# Fitting a nanobody to a greasy surface edged with backbone

A surface rich in alanine, valine, leucine and proline poses an awkward chemical problem. Its side chains offer plenty of grease but no hydrogen bonds, so much of the polar recognition has to come from the backbone. A binder must cover the nonpolar patches without stranding polar groups, either its own or the target's.

The site studied here was such a surface, on a protein-L-isoaspartate O-methyltransferase from Alphaproteobacteria, and the binder was a 123-residue nanobody. All the structures and outcomes below came from a computer model and remain unverified by experiment.

Target sequence: MTEPNFAAMRAAMVENQLRTSDVNDVRVIAAMAQVPREAFVPVTRQAMAYIDRPVPLADGRALNPPLATGRLLTEAAVRRGEKVLLVGAATGYTAALLAAMGAQVTAVDDAALLTPDGTSSVAPLAGVTLAPGTLAGGAPANGPYAVIIIDGAIEEVPGALVEQLGDGGRMATGLIDKGVTRLAIGRKSGDAFGLTHVADIEMVVLPGFARPKTFVF

Starting nanobody: QVQLVETGGGLVQAGGSLRLSCAASGSTSRILGMGWFRQAPGKEREFVATILSFADNTYYADSVKGRFTISRDNGKNMVYLQMHSLKPEDTAIYYCAAAKGPENGGRFFKIYWGQGTQVTVSS

Co-folded model of the target and the binder:
């Protein structure tokens, strides 16, 4: 059987999806042109890897559409050498993009996803440290972070993640409200943290961020 | 499956050099990065160096930075560890490791290990 020409599909993703849709950071474009997205999806789904749709993964998870990933990283504006917390690492696609951009990445996801045989991984992708744990809990031991990237849509940003963001740091995340997903940028200055809506864009909803039920009698 | 075969280990005097090689074979199309770990007698396995398969990004442990260089041969799934200025403290079994993307189910990448090659640095 002839394998699909993934290199051609990747080039078409860059030219037809990313450059045409406000993914204009040359570092993001270069990373997305290099990183083999097909290696981060199940073998049975590799034909979907470069279509601008979510790619289903295990346990109800999915990779974001390529455009959503490109826009998220463009707005995050990560520089070489910056410490980045990646929340929702899943199969590691966004972690690999950040590593290709030269970031120092701490990647958070459920232990079942990151260490499925029950062992802590100490054999990281170059530039990527694995931090099995809850998505909302982040990885405080390696903090503070210059950038926090939440790789999907959540109902609200947990205070624990804001606390892990360094002064002057920024956060790129998806937000979901009433079924609409949005890209947002957060910034921290002193004790203040604020989010700005950037665009309505399809993003995969991440588990573990439902608003706590507040019971006032 | 991925098989990793290390070569180049041996006995060397302090201050000397060695070059380790690791060849990956089998289902190698989804290898994301390769690297070296080592285990000295009575110690836990520790990270030495890694390199991405799709970019030139490298990472080194502080204890070897400036003395060891990791490199790869594009398209051949080979990784090399050039070791200079060797010290007795570098004596260990050196293991090649490869991080491979998910096979099924969409889990994070899986780590494959070689059998190891002994490096002994005499004073």
């Amino acid at each position: 059987m002839t394998e699909p020409n993934f290199a051609a599909m990747r080039a078409a993703m860059v030219e037809n999806q990313l450059r045409t849709s406000d993914v204009n950071d040359v570092r993001v474009i270069a990373a997305m042109a290099q990183v083999p997205r097909e290696a981060f999806v199940p073998v049975t789904r590799q034909a979907m890897a470069y279509i601008d749709r979510p790619v289903p993964l295990a346990d109800g998870r999915a990779l974001n559409p390529p455009l959503a990933t490109g826009r998220l990283l463009t707005e995050a504006a990560v520089r070489r050498g910056e410490k980045v917390l990646l929340v929702g690492a899943a199969t590691g696609y966004t972690a690999a993009l950040l590593a290709a951009m030269g970031a120092q990445v701490t990647a958070v996801d459920d232990a079942a996803l990151l260490t499925p045989d029950g062992t802590s991984s100490v054999a990281p992708l170059a530039g990527v440290t694995l931090a099995p744990g809850t998505l909302a809990g982040g990885a405080p031991a390696n903090g503070p972070y210059a950038v926090i990237i939440i790789d999907g849509a959540i109902e609200e940003v947990p205070g624990a993640l804001v606390e892990q963001l360094g002064d002057g740091g920024r956060m790129a995340t998806g937000l979901i409200d009433k079924g609409v997903t949005r890209l947002a940028i957060g910034r921290k200055s002193g004790d203040a943290f604020g989010l700005t809506h950037v665009a309505d864009i399809e993003m995969v909803v991440l588990p573990g961020f439902a608003r706590p039920k507040t019971f006032v009698f | 499956q991925v098989q990793l075969v290390e070569t180049g280990g041996g006995l060397v005097q302090a201050g000397g050099s060695l070059r380790l090689s690791c060849a990956a074979s089998g289902s190698t199309s989804r290898i994301l990065g390769m690297g070296w770990f080592r285990q000295a007698p009575g110690k836990e396995r520790e990270f030495v160096a890694t390199i991405l398969s799709f970019a030139d990004n490298t990472y080194y442990a502080d204890s070897v930075k400036g003395r060891f260089t990791i490199s790869r041969d594009n398209g051949k799934n080979m990784v090399y560890l050039q070791m200079h200025s060797l010290k007795p403290e570098d004596t260990a079994i050196y293991y090649c490791a490869a991080a491979k993307g998910p096979e099924n189910g969409g889990r994070f990448f899986k780590i494959y290990w070689g059998q190891g090659t002994q490096v002994t640095v005499s004073s």

Residues are numbered sequentially along each chain, not by an antibody scheme. Each candidate added a mutation to the working design, meaning the best design up to that point, and was compared with it.

## 1. I111T

On this prediction, I111T would make binding stronger. Ile111, in the binder's CDR3 loop, had no steady contact with the target, whereas threonine packed against target Pro124. The binder's Thr50 also reached Pro124, and its Phe109 met target Ala123. The smaller, more polar side chain may have let the nanobody settle closer to this loop. The mutation entered the working design.

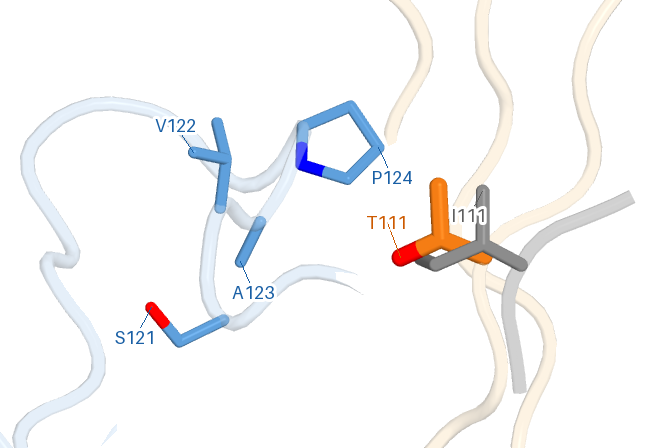
I111T beside target Ser121, Val122, Ala123 and Pro124, with the old side chain gray, the new one orange and target residues blue. Throughout, dashed lines are the polar contacts of just the one model drawn; only those that persist from model to model count as bonds in the text.

## 2. Y59D

Predicted binding improved after Y59D. In CDR2, tyrosine had rested on target Ala126 and Gly127, while aspartate touched only Ala126. The binder's Ala99 and Phe108 gained packing on target Leu125 and Leu113, respectively, although its Asn57 and Gly105 lost hydrogen bonds. This mixed exchange did not clearly explain the gain, but the aromatic ring seemed dispensable. Asp59 was carried forward.

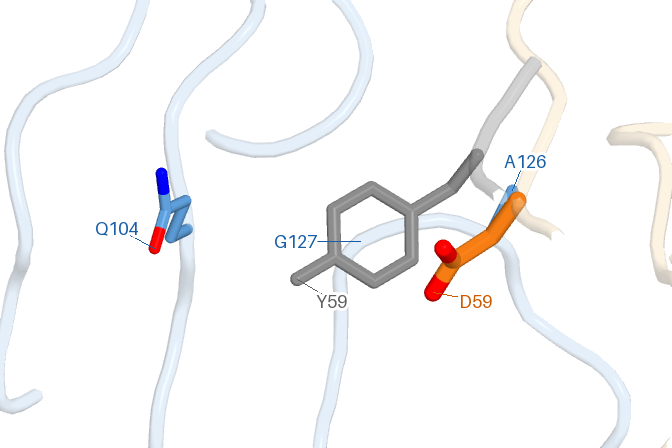
Y59D with target Gln104, Ala126 and Gly127.

## 3. G33D

In this model, G33D appeared to leave the binder far worse at binding the target. Gly33 of CDR1 had only grazed target Pro124 and Leu125. Aspartate packed on both and hydrogen-bonded to the backbone of target Leu125 and Ala126, while binder Ala99 lost its contact with Leu125. Crowding a charged group into this nonpolar space probably cost more than the new bonds repaid. Glycine stayed.

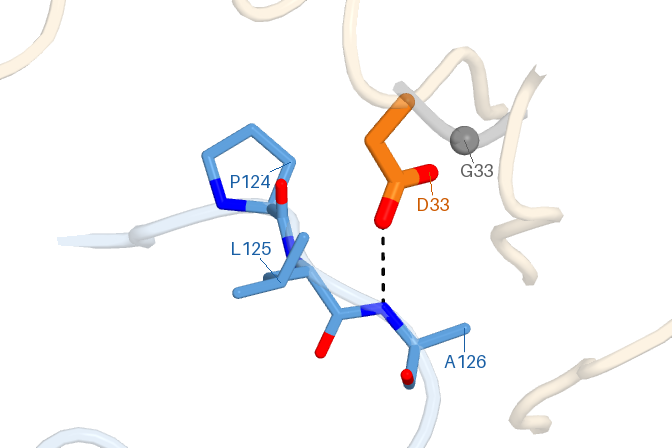
G33D with target Pro124, Leu125 and Ala126.

## 4. G106L

Given G106L, computed binding stayed about level. This CDR3 glycine had brushed target Ala58 and Leu113, and leucine found no steady partner at all. Binder Arg30 gained hydrogen bonds to the backbone of target Glu38 and Ala39, without a net benefit. A hydrophobic side chain generally needs something to lie against before it can help. The working design was unchanged.

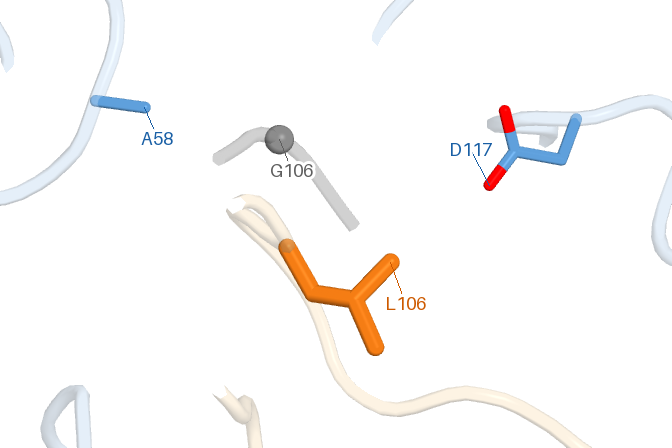
G106L with target Ala58 and Asp117.

## 5. G105M

The prediction for G105M was tighter binding. Where the CDR3 glycine had hardly reached target Ala58, methionine packed on target Pro42, Pro56 and Leu57. Binder Arg30 also gained a hydrogen bond to the backbone of target Ala39. A long, flexible, nonpolar side chain plausibly suited this patch, which glycine had left uncovered. Met105 joined the working design.

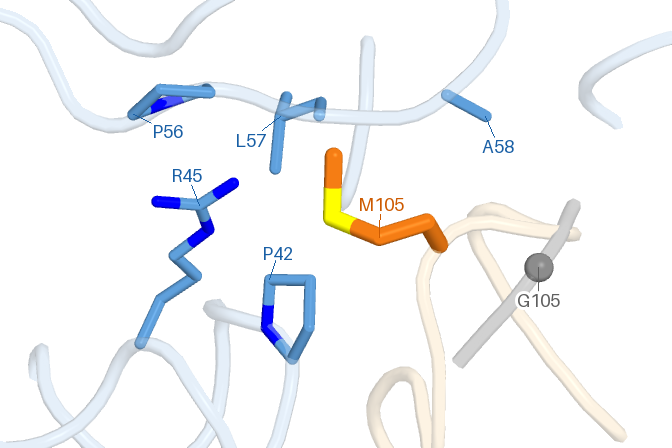
G105M with target Pro42, Arg45, Pro56, Leu57 and Ala58.

## 6. A98I

Modelled binding was essentially unchanged after A98I. At the base of CDR3, alanine and isoleucine alike only skimmed target Pro124. Nearby, binder Met34 gained a backbone hydrogen bond with Pro124, while binder Thr50 lost one to target Ala126 and binder Ala99 slipped off target Leu125. The extra bulk seemed to reshuffle contacts without adding any grip of its own, and it was not kept.

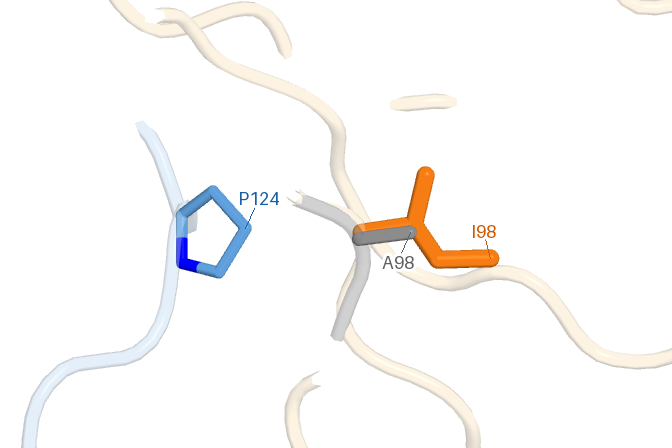
A98I with target Pro124.

## 7. G33H

G33H appeared, in the model, to make the nanobody a much poorer binder. Unlike the barely engaged glycine, histidine packed along target Ala123, Pro124 and Leu125 and hydrogen-bonded to the Ala123 backbone. However, binder Thr50, Ala97 and Ala99 all lost contacts with the same loop. Histidine is usually uncharged, so aspartate's charge was unlikely to be the whole problem at this position, and lack of room fitted both results. Gly33 remained.

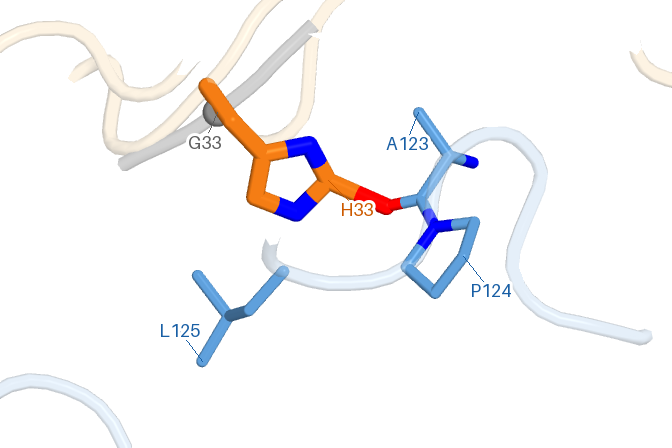
G33H with target Ala123, Pro124 and Leu125.

## 8. G35V

With G35V, predicted binding dropped. Valine at this position, at the end of CDR1, made no more contact with target Pro124 than glycine had. Meanwhile, binder Thr50 lost both its packing on Pro124 and its hydrogen bond to the target Ala126 backbone, and binder Phe54 left target Phe40. The branched side chain may have displaced its neighbors while contributing nothing itself. It was discarded.

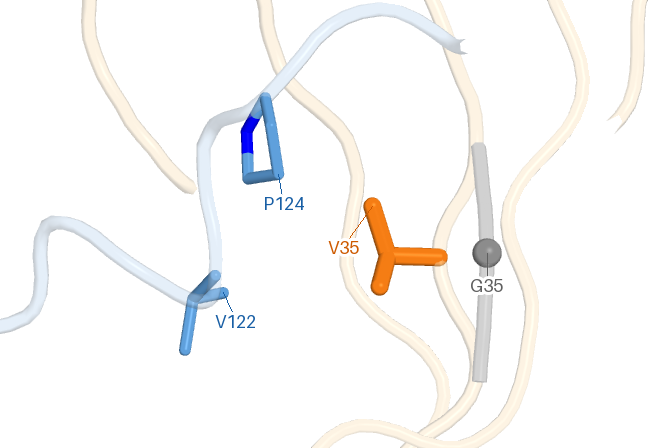
G35V with target Val122 and Pro124.

## 9. F108V

On this prediction, F108V would make little difference to binding. The CDR3 phenylalanine had packed on target Leu57, Arg61, Ala90, Thr91 and Leu113. Valine gave up Leu57 and Arg61, kept the others and added target Leu114, while binder Leu32, Pro102 and Met105 shed some packing. A smaller nonpolar residue apparently sufficed in this version of the loop. With nothing gained, Phe108 stayed.

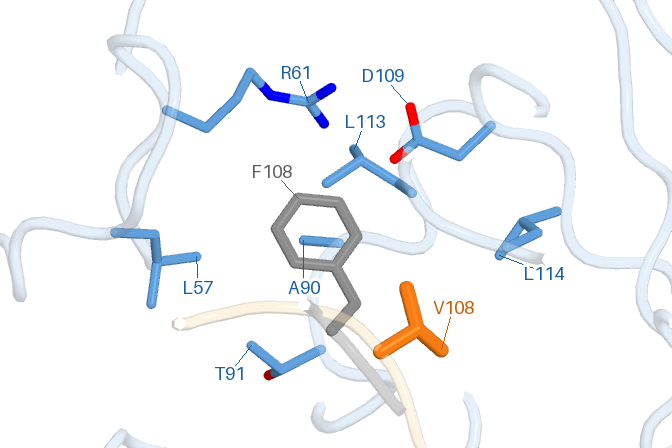
F108V with target Leu57, Arg61, Ala90, Thr91, Asp109, Leu113 and Leu114.

## 10. F109P

Computed binding improved after F109P. In CDR3, Phe109 had packed on target Thr91, Leu114 and Leu130, whereas proline only brushed Thr91. Binder Arg30, Leu52 and Asn57 gained contacts, and binder Phe54, Pro102 and Met105 lost some.

The loss of direct packing could not explain the gain. Proline restricts the backbone and may have steadied a useful loop shape. It may also have made room for binder Phe108, which was later seen against Leu114 and Leu130. Pro109 was carried forward.

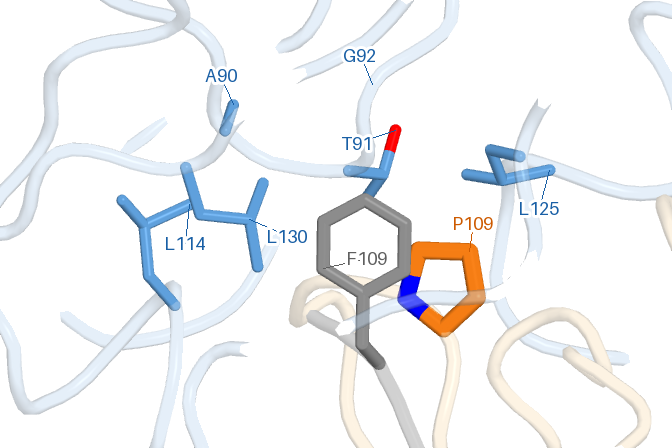
F109P with target Ala90, Thr91, Gly92, Leu114, Leu125 and Leu130.

## 11. D59Q

In this model, D59Q left the binder no better or worse at binding. Glutamine preserved the CDR2 aspartate's packing on target Ala126 and added a hydrogen bond to the backbone of target Gly127. Such a bond may simply replace one with water. The result also suggested that the earlier gain over tyrosine had not depended on negative charge. Asp59 was retained.

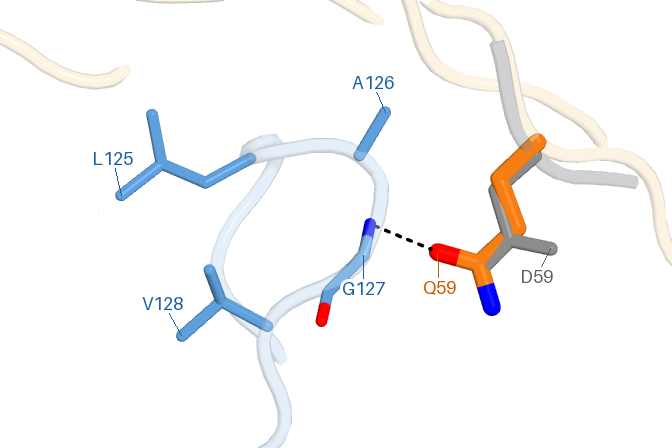
D59Q with target Leu125, Ala126, Gly127 and Val128.

## 12. I51V

Predicted binding held steady with I51V. Both versions of this CDR2 residue lay at the fringe of target Pro124 and Ala126, and no other contacts changed. Removing a single carbon from a side chain so little involved with the target had no evident consequence. The working design kept isoleucine.

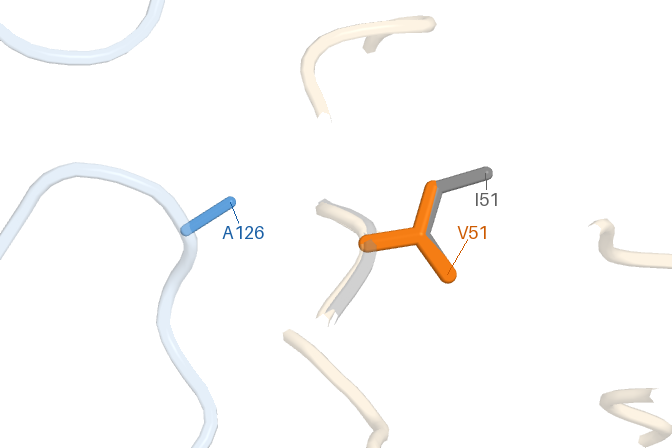
I51V with target Ala126.

## 13. G101R

The model predicted that G101R would make binding far weaker. The CDR3 glycine had just grazed target Ala39. Arginine packed along the target from Ala39 to Pro42 and hydrogen-bonded to the backbone of Ala39 and Val41. Binder Arg30, however, lost its hydrogen bonds to target Glu38 and Ala39 and its packing on Val43. The two arginines probably competed for the same backbone carbonyls, crowding like charges together. Gly101 stayed.

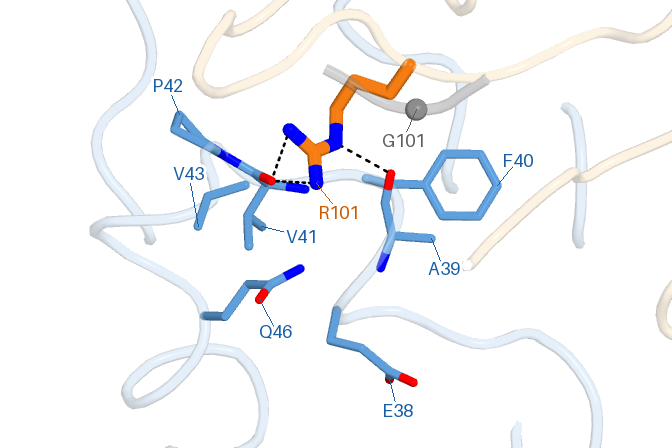
G101R with target Glu38, Ala39, Phe40, Val41, Pro42, Val43 and Gln46.

## 14. G106V

After G106V, modelled binding was about the same. In the working design, this CDR3 glycine now shared a backbone hydrogen bond with target Ala58. Valine traded it for packing on target Pro42, Leu57 and Ala58, amid scattered gains and losses elsewhere. The exchange seemed to break even. Like leucine before it, valine was tolerated but not adopted.

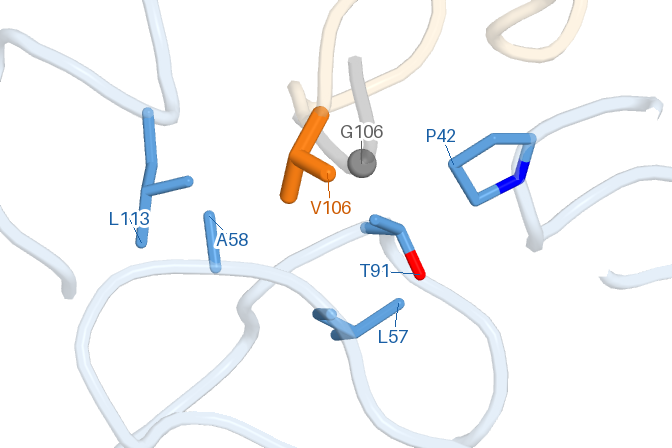
G106V with target Pro42, Leu57, Ala58, Thr91 and Leu113.

## 15. N57D

In the model, N57D appeared to leave the binder much worse at binding. Asn57 of CDR2 had hydrogen-bonded to the backbone of target Ala99 and packed on target Ala100. Aspartate kept only glancing contact with them and formed no salt bridge with nearby target Arg80. Binder Leu32 also lost target Ala39.

The two side chains have nearly the same shape, but asparagine can donate a hydrogen bond to a carbonyl, which charged aspartate would repel. That difference probably accounted for the loss, and Asn57 was kept.

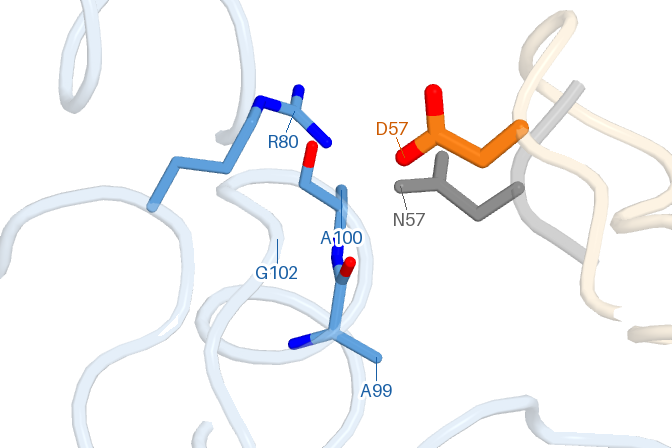
N57D with target Arg80, Ala99, Ala100 and Gly102.

## 16. G33S

Given G33S, computed binding fell, though less steeply than with aspartate or histidine. Serine turned the CDR1 glycine's light touch into packing on target Leu125 and a hydrogen bond to the backbone of target Pro124. Binder Thr50 also gained a bond to Pro124, but binder Ala97 and Ala99 lost their hold on this loop, and Phe54 lost target Ala96. Even a small side chain seemed to crowd the site, so glycine remained.

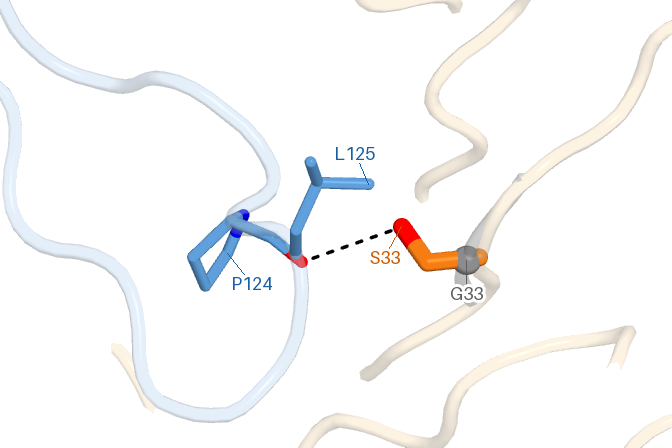
G33S with target Pro124 and Leu125.

## 17. A98V

On this prediction, A98V would leave binding much as it was. Like alanine and isoleucine, valine at the base of CDR3 scarcely reached target Pro124. Binder Met34 gained a backbone hydrogen bond with Pro124, and binder Lys110 formed a salt bridge with target Asp117. Neither translated into an advantage, and Ala98 stayed.

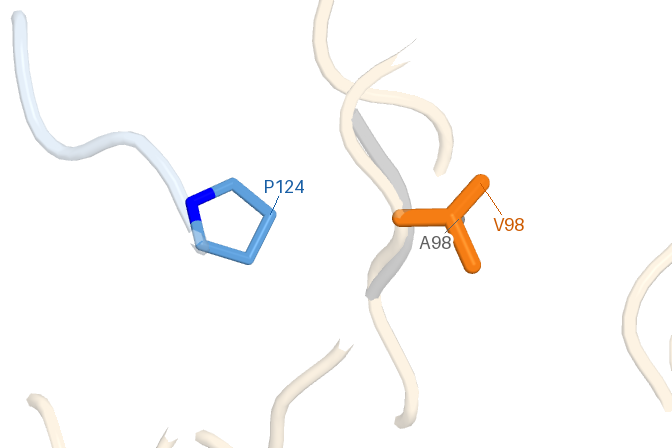
A98V with target Pro124.

## 18. F108H

Predicted binding was reduced after F108H. By now this CDR3 phenylalanine sat against target Thr91, Gly92, Leu114, Leu125 and Leu130, with a backbone hydrogen bond to target Leu113. Histidine kept that bond but lost Gly92 and Leu125, and binder Asn57, Ala97 and Ala99 also lost packing.

A polar ring was probably a poor match for a leucine-lined pocket. The earlier tolerance of valine, though in a different working design, also suggested that nonpolar character mattered more than having a ring. Phe108 was retained.

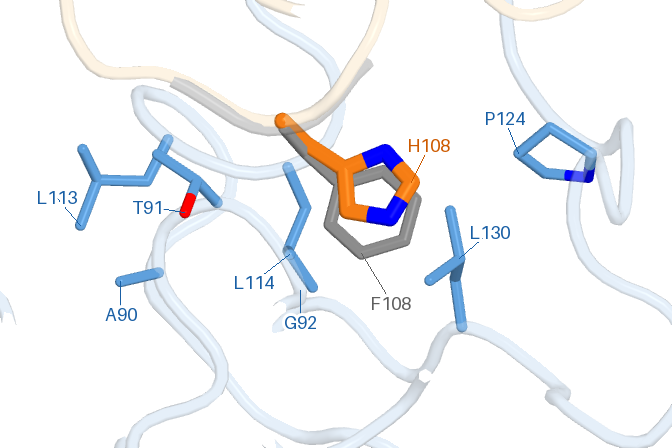
F108H with target Ala90, Thr91, Gly92, Leu113, Leu114, Pro124 and Leu130.

## The resulting design

The best design was candidate 10, carrying Y59D+G105M+F109P+I111T. It was predicted to bind far better than the starting nanobody, and its interface was modelled with confidence.

Final nanobody: QVQLVETGGGLVQAGGSLRLSCAASGSTSRILGMGWFRQAPGKEREFVATILSFADNTDYADSVKGRFTISRDNGKNMVYLQMHSLKPEDTAIYYCAAAKGPENMGRFPKTYWGQGTQVTVSS

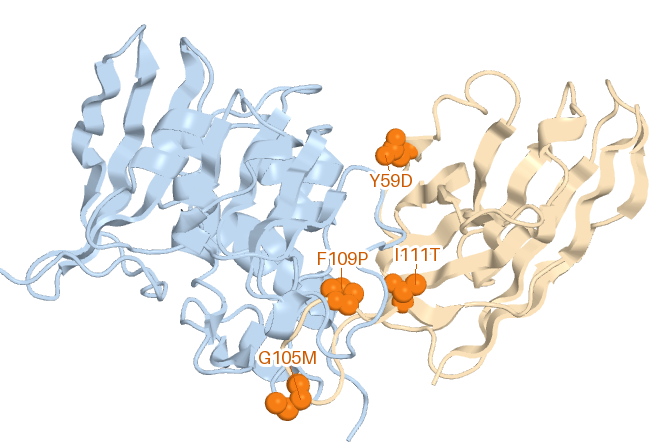
The whole final complex, with the target pale blue, the binder pale orange and the side chains that differ from the start shown as orange spheres.

## What this target wants from a binder

The predictions favored hydrogen-bond donors facing the target's backbone. Binder Arg30 engaged target Glu38, Ala39 and Val41, while binder Asn57 engaged target Ala99. Swapping that asparagine for an acid, or adding a rival arginine at binder position 101, was very costly.

They also favored a nonpolar residue at binder position 108, where phenylalanine lay among target Leu114, Leu125 and Leu130. Binder Leu32, Phe37, Leu52, Phe54 and Pro102 supplied further packing, and binder Arg107 formed a salt bridge with target Asp59, although none of these was varied.

Above all, the target loop from Val122 to Ala126 seemed to need room. The model preferred glycine at binder positions 33 and 35, with the small Thr50, Ala97, Ala99 and Thr111 resting against the loop. It also favored aspartate or glutamine over tyrosine at binder position 59, proline at 109 and methionine at 105, though Met105 had no steady target contact in the final model. The substitutions tried at binder positions 51, 98 and 106 made little difference.

The main thing to avoid, on these predictions, was a side chain that made new contacts by displacing the neighbors already holding the interface together.